# An Antibody Fv on the Helices of Mediator Subunit 11

The target is Mediator of RNA polymerase II transcription subunit 11 from Digenea.

Target sequence: MSSASSKDQQTVSLEARLSRLDEVERKIMLIMQHAGNALDELSKDRPTVKQVENHTHNFRVVLKEVETEMNAHISYLNQISAGLPYEGTTYAEAIDLYQAVDRLLLVKSKLYSLL

Starting antibody Fv, heavy chain H: and light chain L:, each numbered sequentially as shown: VH: QVQLVQSGAEVKKPGASVKVSCKASGYIFAYYIMHWVRQAPGQGLEWMGYIFPSDDDTEYNQKFKDRVTMTRDTSTSTVYMELSSLRSEDTAVYYCARYNSELLYFDYWGQGTLVTVSS VL: DVVMTQSPLSLPVTLGQPASISCRSSQSLLYNPDFTLLHWFQQRPGQSPRRLIYKASDRFSGVPDRFSGSGSGTDFTLKISRVEAEDVGVYYCSQNLNPPFTFGGGTKVEIK

Folding the sequences together gives this model.
């Protein structure tokens, strides 16, 4: 519980978050695989509606998991920026953070739109 | 380590309701779907439905749709399954099971909760 | 609904001998060209279900290599190469290609 213990906990927390972001990237690949599977089924001579629904269902499940986790990471970033000990003007830093958040949300929105 | 700990056994009369809890630990609760499956004595397993803990979105087996409600409490990392209008046929062990979307299957099960419906 | 049929319902086996359990589905469980949504789990007496095999042939972490799954389409097999005392219990196949998810009736493995 010393300052060294607090530093170790902070380092572990950041490593855990980076590992979670790696998992989010892998889940984005799963989203693309499920979308590809749905398209492959639709390209068959006798596509099955149930199979298309299965792939679409899994696509939506993983997409919701990614949305949930990305929103958690965005909320964490907002917490960190709000906790920074800035005095005087923080307007430029806040704009930079909001622009980064907007870019993340844009990427998320494009994933939802079936790029 | 992932653990799913369920509430204790219950005895109910026909027409009553039961609410079974499943407390999750060892992982981030909001990131994984939770399913409920039951097993009647001398019978196989029967899927009841699932809940997204992140937003309460649910899907129920049509057999139970009018009688089952699944909810969650994110502050305690707990999922609930409530089954109403109980009948003797609802006597079973009720399990929660965590869904792993990468495996497309359940990776962890709760210990089960025996619900007995008798007059 | 997808109907899952297991055989045999009861399988007495001598310790150290192989066991083979069959599972048949009423519909193909092929999800894509690479894998099939057929899974196996074990339930020891008085215990909750325990994961064994997913995607027809992949073992979960910690599952002994004496357990193997095979099959495709609608016909699947779980094999235990040499049954040990701890393998007593009921084995279930299940499919989760689309809700409602359904299960086989189970195969009770016993030491005779």
């Amino acid at each position: 519980m010393s300052s060294a213990s607090s530093k170790d906990q902070q380092t572990v927390s950041l490593e855990a978050r980076l590992s979670r972001l790696d998992e989010v990237e892998r889940k984005i690949m799963l989203i693309m695989q499920h979308a590809g599977n749905a398209l492959d089924e639709l390209s068959k001579d006798r596509p099955t509606v149930k199979q298309v629904e299965n792939h679409t269902h899994n696509f939506r499940v993983v997409l919701k998991e990614v949305e949930t986790e990305m929103n958690a990471h965005i909320s964490y970033l907002n917490q960190i920026s709000a906790g920074l000990p800035y005095e005087g003007t923080t307007y430029a830093e806040a704009i930079d953070l909001y622009q980064a958040v907007d870019r993340l949300l844009l990427v998320k929105s494009k994933l939802y739109s079936l790029l | 380590q992932v653990q799913l700990v369920q509430s204790g056994a219950e005895v109910k009369k026909p027409g009553a309701s039961v609410k079974v809890s499943c407390k999750a630990s060892g992982y981030i609760f909001a990131y994984y779907i939770m399913h409920w499956v039951r097993q009647a004595p001398g019978q196989g397993l029967e899927w009841m439905g699932y809940i997204f803990p992140s937003d309460d979105d649910t899907e129920y087996n049509q057999k139970f749709k009018d009688r089952v409600t699944m909810t969650r409490d994110t502050s305690t990392s707990t999922v609930y399954m409530e089954l109403s209008s109980l009948r003797s046929e609802d006597t079973a062990v009720y399990y929660c099971a965590r869904y792993n979307s990468e495996l497309l299957y359940f990776d962890y099960w709760g210990q089960g909760t025996l619900v007995t419906v008798s007059s | 609904d997808v109907v899952m049929t297991q055989s045999p319902l009861s399988l007495p086996v001598t310790l150290g001998q192989p066991a083979s359990i069959s599972c048949r589905s009423s519909q193909s469980l092929l999800y894509n060209p690479d894998f099939t949504l057929l899974h196996w789990f074990q339930q020891r007496p008085g215990q909750s279900p325990r994961r064994l095999i997913y995607k027809a042939s992949d073992r979960f972490s910690g599952v002994p290599d004496r357990f193997s799954g095979s099959g495709s389409g609608t016909d699947f097999t779980l094999k235990i190469s040499r049954v040990e005392a701890e393998d007593v219990g009921v084995y279930y196949c299940s499919q989760n290609l689309n809700p409602p998810f359904t299960f086989g009736g189970g195969t009770k493995v016993e030491i005779k």

Nothing here was measured: the structures, and every effect on binding, are a model's predictions.

## CDR-H1 and the light-chain rim

The first variant is H:p.Phe29Leu/H:p.Tyr31Phe/L:p.Asn98Glu. In CDR-H1, H:Phe29 has no lasting contact with the target, while H:Tyr31 lies against target Arg20, Thr68 and Glu69. In CDR-L3, L:Asn98 rests on target Lys50 and Asn54 and hydrogen-bonds to Asn54. The predicted effect is positive, and all three mutations are carried forward. H:Phe31 now sits against Thr68, Glu69 and Ala72; L:Glu98 keeps only Lys50. An acid beside a lysine is a plausible help, but no single mutation can be credited.

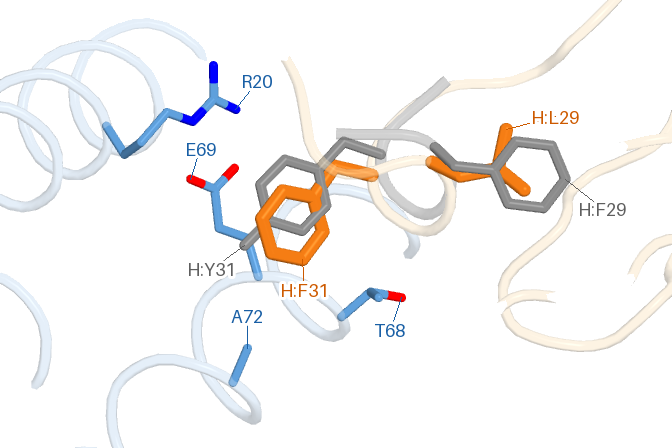
H:p.Tyr31Phe and H:p.Phe29Leu near target Arg20, Thr68, Glu69 and Ala72, with the old side chains gray, the new ones orange and the target's residues blue. Dashes in these pictures mark polar contacts in a single prediction; the text follows the consensus of the predictions, so the two can differ.

Next comes H:p.Ile33Gly/H:p.Ser54Ala/H:p.Asp57Gly/L:p.Tyr31Trp. H:Ile33 (CDR-H1) covers target Val61. In CDR-H2, H:Ser54 hydrogen-bonds to target Thr68 and H:Asp57 forms a salt bridge with target Lys64. L:Tyr31 (CDR-L1) hydrogen-bonds to target His34, His55 and Asn58. The variant is predicted to be strongly deleterious, so the best design so far stands. The glycines leave only marginal contacts, H:Ala54 keeps contact but not the hydrogen bond, and L:Trp31 touches the same area without hydrogen bonds. The likely cause is this combined loss of polar and hydrophobic contacts.

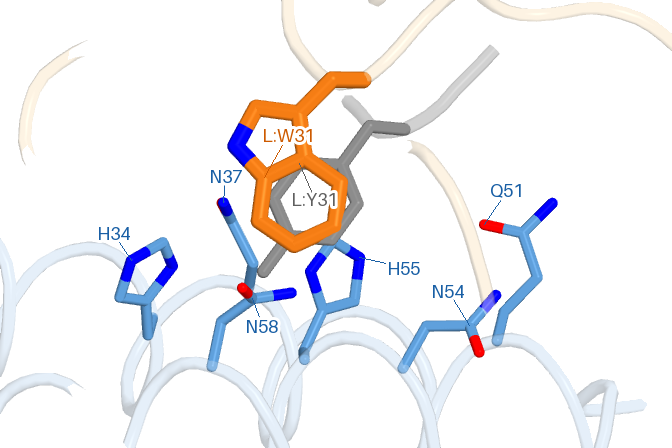
L:p.Tyr31Trp among target His34, Asn37, Gln51, Asn54, His55 and Asn58.

The variant H:p.Tyr32Asn/H:p.Ser101Thr/L:p.Leu97Ile touches three loops. H:Tyr32 (CDR-H1) hydrogen-bonds to target Arg20 and Glu23, H:Ser101 (CDR-H3) hydrogen-bonds to target Glu65, and L:Leu97 (CDR-L3) only grazes target Gln51 and Asn54. Computed binding goes down, and the variant is set aside. H:Asn32 loses both partners and makes only slight contact with Glu65. H:Thr101 keeps its hydrogen bond, and L:Ile97 gains one through its backbone to Asn54. The shorter, non-aromatic side chain at H:32 is therefore the likeliest weak point, though this is not isolated.

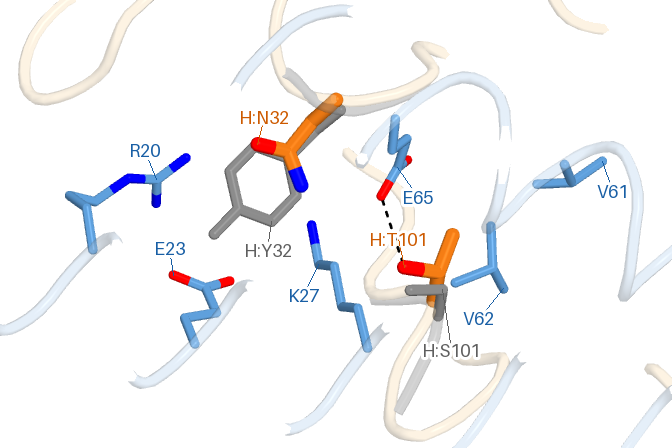
H:p.Ser101Thr and H:p.Tyr32Asn near target Arg20, Glu23, Lys27, Val61, Val62 and Glu65.

## Loop edges on both chains

H:p.Ala30Thr/L:p.Leu30Gln/L:p.Phe35Glu/L:p.Pro99Leu works mostly at the margins. H:Ala30 (CDR-H1) brushes target Thr68, and L:Phe35 (CDR-L1) brushes target Gln33. L:Leu30 (CDR-L1) hydrogen-bonds to target Gln51 through its backbone, and L:Pro99 (CDR-L3) has no lasting contact. The variant is predicted to be advantageous, and its four mutations join the best design so far. L:Gln30 keeps the backbone hydrogen bond, L:Leu99 now grazes target Lys50 and His57, and L:Glu35 touches nothing lasting. These small changes do not explain the gain.

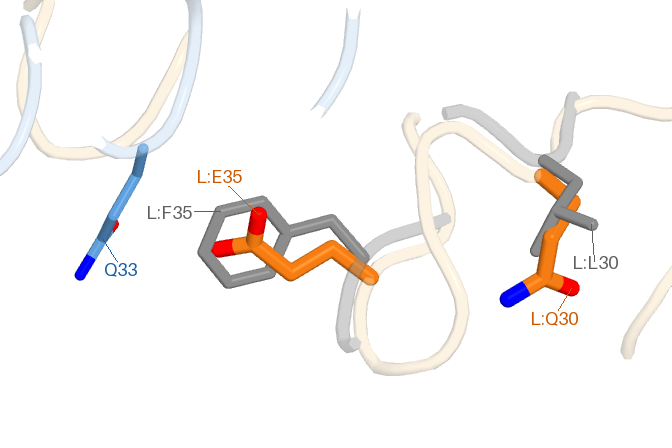
L:p.Leu30Gln and L:p.Phe35Glu, with target Gln33.

The next variant, H:p.Ile28Thr/H:p.Ile33Val/H:p.Phe106Leu/H:p.Asp107Glu, includes only one contact residue: H:Ile33, against target Val61. H:Ile28 (CDR-H1), H:Phe106 and H:Asp107 (both CDR-H3) have no lasting target contact. Computed binding goes up, and all four mutations are kept. H:Val33 makes only light contact with Val61 and Glu65, while the unchanged L:Leu99 settles against target His57. The contacts leave the improvement largely unexplained.

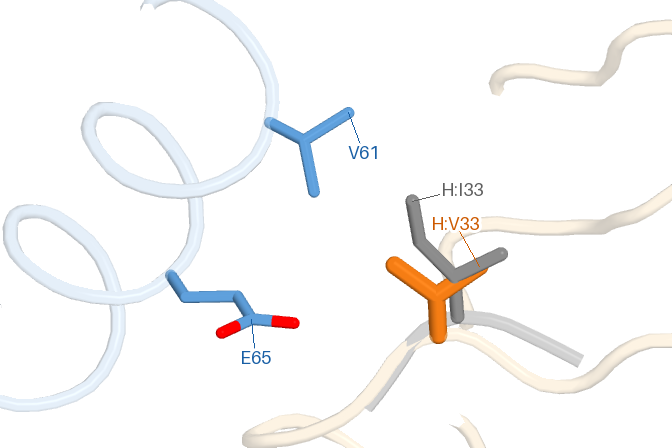
H:p.Ile33Val beside target Val61 and Glu65.

## The Lys64 patch and the tyrosine loops

In H:p.Tyr32Glu/H:p.Asp55Leu/H:p.Ser101Tyr/L:p.Tyr31Ile, every position is in contact. H:Tyr32 hydrogen-bonds to target Arg20 and Glu23, H:Asp55 (CDR-H2) forms a salt bridge with target Lys64, H:Ser101 hydrogen-bonds to target Glu65, and L:Tyr31 hydrogen-bonds to target His34, His55 and Asn58. The predicted effect is strongly negative, and nothing is carried forward. The model finds no reliable placement for the variant, so its new contacts cannot be read. The swaps do remove a negative charge facing Lys64 and a polar aromatic group facing the histidines.

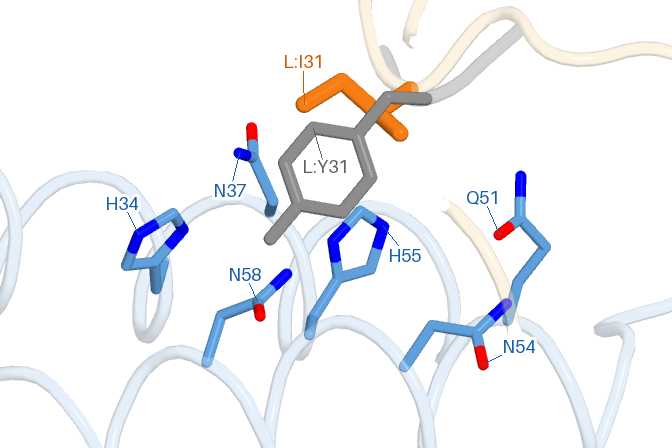
L:p.Tyr31Ile laid onto the earlier design's pose, near target His34, Asn37, Gln51, Asn54, His55 and Asn58.

H:p.Phe31Tyr/H:p.Tyr32Phe/H:p.Leu104Ile/L:p.Leu97Phe makes conservative swaps. H:Phe31 lies against target Thr68, Glu69 and Ala72, and H:Tyr32 has its hydrogen bonds to Arg20 and Glu23. H:Leu104 (CDR-H3) only brushes target Asn58, as L:Leu97 does Gln51 and Asn54. The variant is predicted to be neutral, so the best design so far is unchanged. H:Tyr31 stays on Glu69 and Ala72; H:Phe32 loses its hydrogen bonds but still skims Arg20 and Glu23; L:Phe97 gains contact with Gln51. Keeping an aromatic ring at both CDR-H1 positions may be what matters most there.

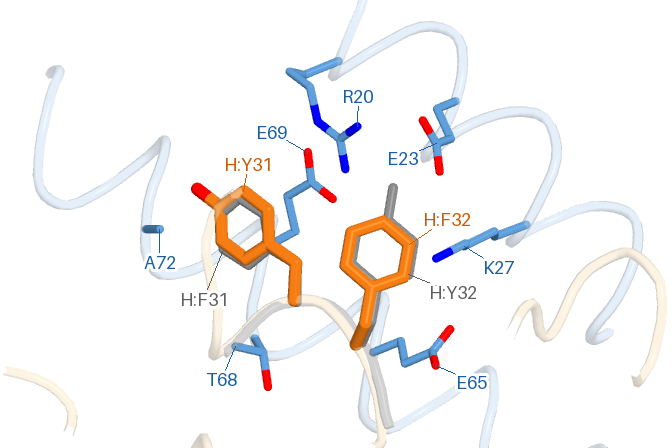
H:p.Phe31Tyr and H:p.Tyr32Phe near target Arg20, Glu23, Lys27, Glu65, Thr68, Glu69 and Ala72.

H:p.Thr30Tyr/H:p.Phe52Leu/H:p.Asp57Glu/H:p.Tyr99Ile centers on CDR-H2. H:Phe52 covers target Val61 and Lys64, and H:Asp57 holds its salt bridge with Lys64. H:Thr30 grazes Thr68, and H:Tyr99 (CDR-H3) grazes Asn58 and Val61. Computed binding goes down sharply, and the variant is dropped. Its pose is too uncertain to interpret. Two aromatic rings are lost, which may contribute, but the cause is not isolated.

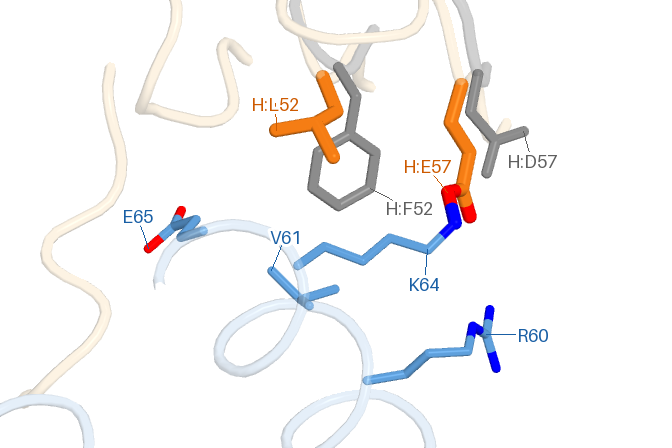
H:p.Phe52Leu and H:p.Asp57Glu near target Arg60, Val61, Lys64 and Glu65.

The variant H:p.Phe52Asp/H:p.Asp55Glu/L:p.Asn32Thr/L:p.Glu98Arg changes H:Phe52 on Val61 and Lys64, H:Asp55 in its salt bridge with Lys64, L:Asn32 (CDR-L1) against target Asn37, and L:Glu98 against target Lys50. It is predicted to be highly damaging, and the best design so far remains. Again no dependable pose emerges. Charge suggests one reason: L:Arg98 would place a positive group near Lys50, while H:Asp52 would put a charge where a hydrophobic ring covers Val61.

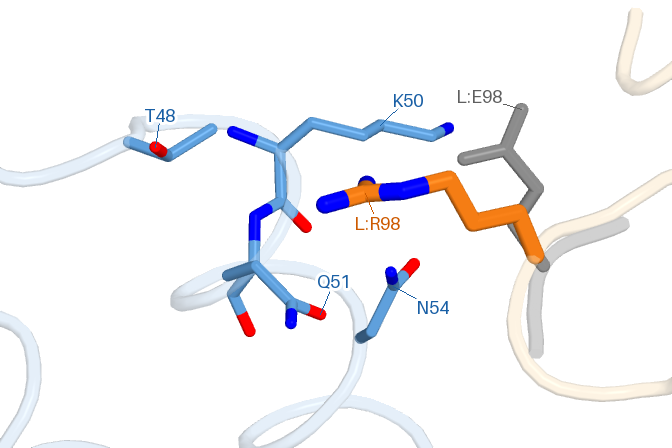
L:p.Glu98Arg laid onto the earlier design's pose, near target Thr48, Lys50, Gln51 and Asn54.

## CDR-H3 and the light-chain loops

In H:p.Tyr99Gln/L:p.Gln30Asn/L:p.Glu98Tyr, H:Tyr99 lightly touches Asn58 and Val61, L:Gln30 hydrogen-bonds to Gln51 through its backbone, and L:Glu98 rests on Lys50. The predicted effect is strongly negative, so none of it is kept. H:Gln99 does gain a hydrogen bond to Glu65, and L:Tyr98 one to Gln51, but L:Asn30 loses its hold, and so does the backbone of L:Tyr31 on His55. The variant also gives up the acid near Lys50, a possible reason, though the mixed contacts do not settle it.

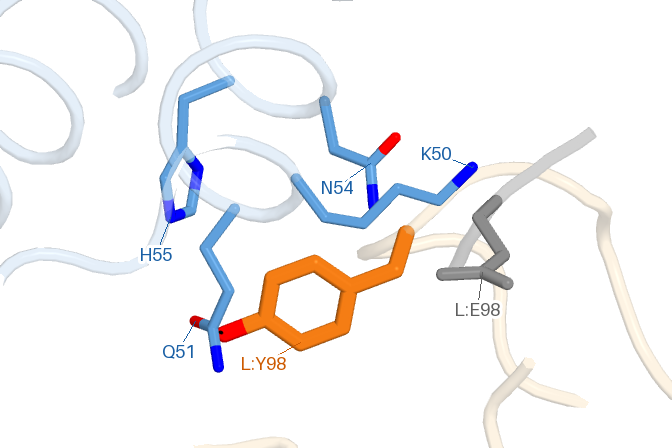
L:p.Glu98Tyr near target Lys50, Gln51, Asn54 and His55.

H:p.Tyr32Leu/H:p.Glu102Arg/L:p.Tyr31Trp/L:p.Asn32Glu changes H:Tyr32, bonded to Arg20 and Glu23, and H:Glu102 (CDR-H3), which forms a salt bridge with target Arg26 but lies close to the like-charged Glu23. It also changes L:Tyr31, bonded to His34, His55 and Asn58, and L:Asn32, against Asn37. The variant is predicted to be severely deleterious and is discarded. H:Arg102 swaps partners, pairing with Glu23 while crowding Arg26. L:Trp31 again has no hydrogen bonds, and losing them is a likely part of the cost.

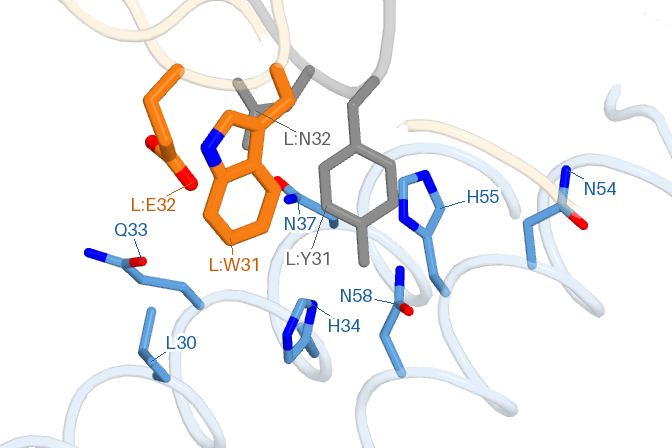
L:p.Tyr31Trp and L:p.Asn32Glu near target Leu30, Gln33, His34, Asn37, Asn54, His55 and Asn58.

H:p.Tyr32Phe/L:p.Tyr31Met/L:p.Leu99Gln removes two tyrosine hydroxyls, that of H:Tyr32 facing Arg20 and Glu23 and that of L:Tyr31 facing the histidines, and replaces L:Leu99, which rests on His57. Computed binding goes down, and the best design so far holds its place. L:Met31 only skims Asn37 and His55, whereas L:Gln99 stays on His57 and adds a backbone hydrogen bond to Lys50. Since H:Phe32 also occurs in a variant predicted to be neutral, the loss of L:Tyr31 is the more likely problem.

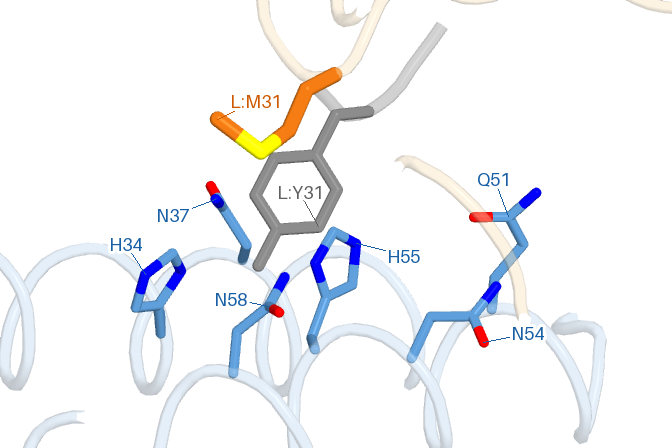
L:p.Tyr31Met near target His34, Asn37, Gln51, Asn54, His55 and Asn58.

## Charged positions facing Lys64 and Arg26

In H:p.Thr30Ile/H:p.Asp57Glu/L:p.Asn32Asp/L:p.Asn96Gly, H:Thr30 brushes Thr68, H:Asp57 pairs with Lys64, L:Asn32 lies against Asn37, and L:Asn96 (CDR-L3) has no lasting contact. The set is predicted to be tolerated, with no real change, and is not adopted. H:Glu57 keeps the salt bridge, as expected from its matching charge; H:Ile30 rests more firmly on Thr68, and L:Asp32 hydrogen-bonds to Asn37.

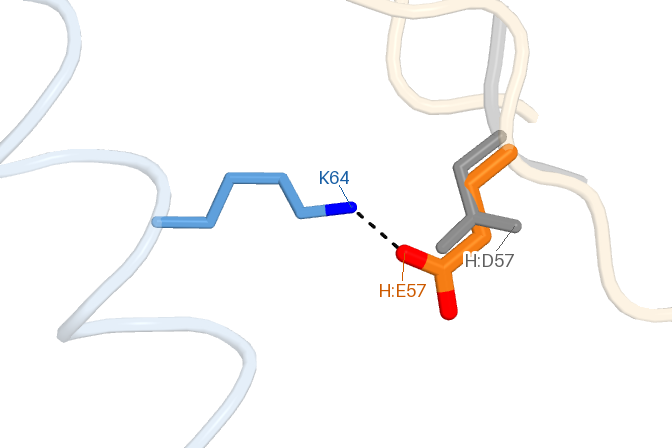
H:p.Asp57Glu facing target Lys64.

H:p.Asp57Glu/H:p.Glu102Ile/L:p.Asp34Thr/L:p.Ala56Val again changes H:Asp57 on Lys64, along with H:Glu102, which pairs with Arg26 and lies against Lys27 and Leu30. L:Asp34 (CDR-L1) and L:Ala56 (CDR-L2) lack lasting contacts. The predicted effect is neutral, and the best design so far stays. H:Ile102 loses the salt bridge but still covers Lys27 and Leu30, and it no longer sets a negative charge near Glu23; these effects may offset each other.

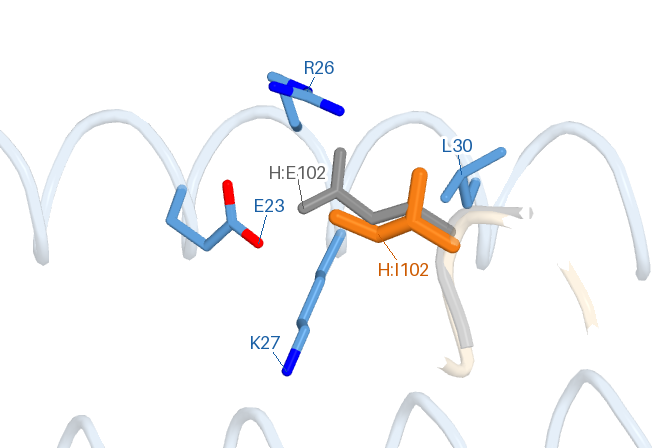
H:p.Glu102Ile near target Glu23, Arg26, Lys27 and Leu30.

H:p.Asp55Leu/H:p.Glu102Asp/L:p.Gln30Arg/L:p.Glu98Leu alters H:Asp55, paired with Lys64; H:Glu102, paired with Arg26; L:Gln30, bonded through its backbone to Gln51; and L:Glu98, on Lys50. The variant is predicted to be damaging and is not kept. H:Asp102 retains its salt bridge, and L:Arg30 its backbone hydrogen bond. H:Leu55 and L:Leu98 still touch their lysines but bring no negative charge, which plausibly explains the drop.

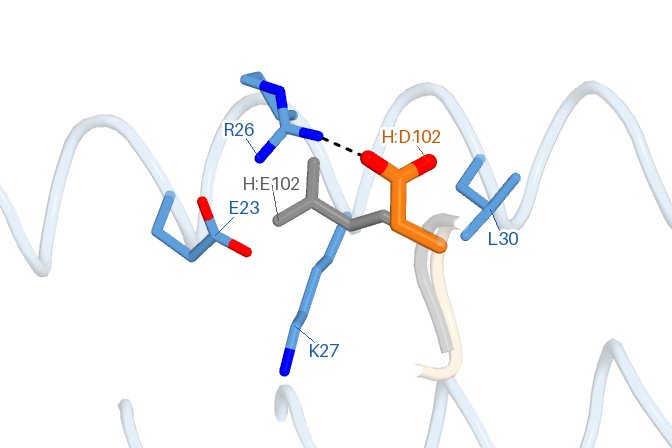
H:p.Glu102Asp near target Glu23, Arg26, Lys27 and Leu30.

## The final complex

The overall best is the design that took in H:p.Ile28Thr/H:p.Ile33Val/H:p.Phe106Leu/H:p.Asp107Glu on top of the two earlier accepted sets. It is predicted to bind far better than the start.

Final design: VH: QVQLVQSGAEVKKPGASVKVSCKASGYTLTFYVMHWVRQAPGQGLEWMGYIFPSDDDTEYNQKFKDRVTMTRDTSTSTVYMELSSLRSEDTAVYYCARYNSELLYLEYWGQGTLVTVSS VL: DVVMTQSPLSLPVTLGQPASISCRSSQSLQYNPDETLLHWFQQRPGQSPRRLIYKASDRFSGVPDRFSGSGSGTDFTLKISRVEAEDVGVYYCSQNLELPFTFGGGTKVEIK

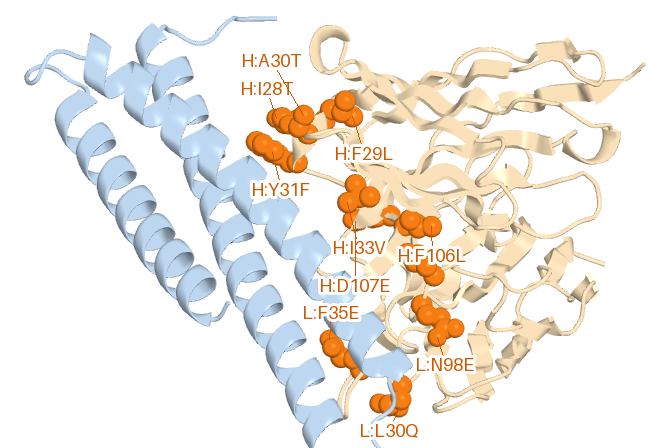
The whole final complex, with the target pale blue, the binder pale orange and the side chains that differ from the start shown as orange spheres.

## What this target wants from a binder

The predictions favor a tyrosine at L:31, where it can hydrogen-bond to His34, His55 and Asn58: every variant replacing it, with tryptophan, isoleucine or methionine, fares worse, though always alongside other mutations. Around Lys64, they favor acids at H:55 and H:57 and an aromatic ring at H:52. Glutamate serves at H:57 in two neutral variants; at H:55 it appears only in a failed combination, so its own effect is unknown.

In CDR-H1, phenylalanine or tyrosine suits H:31. At H:32 an aromatic ring looks safer than asparagine, leucine or glutamate, and tyrosine's hydrogen bonds seem dispensable. Valine is accepted at H:33, while glycine appears only in a heavy loss. A small serine at H:101, bonded to Glu65, is the prudent choice. H:102 is more forgiving: isoleucine can replace glutamate in a neutral variant.

On the light-chain rim, glutamate at L:98 suits Lys50, and leucine at L:99 suits His57. What to avoid is positive charge toward Lys50, loss of the acids facing Lys64, and trading L:Tyr31 for bulk or grease alone. Because the mutations were always grouped, these remain leanings, not proven rules.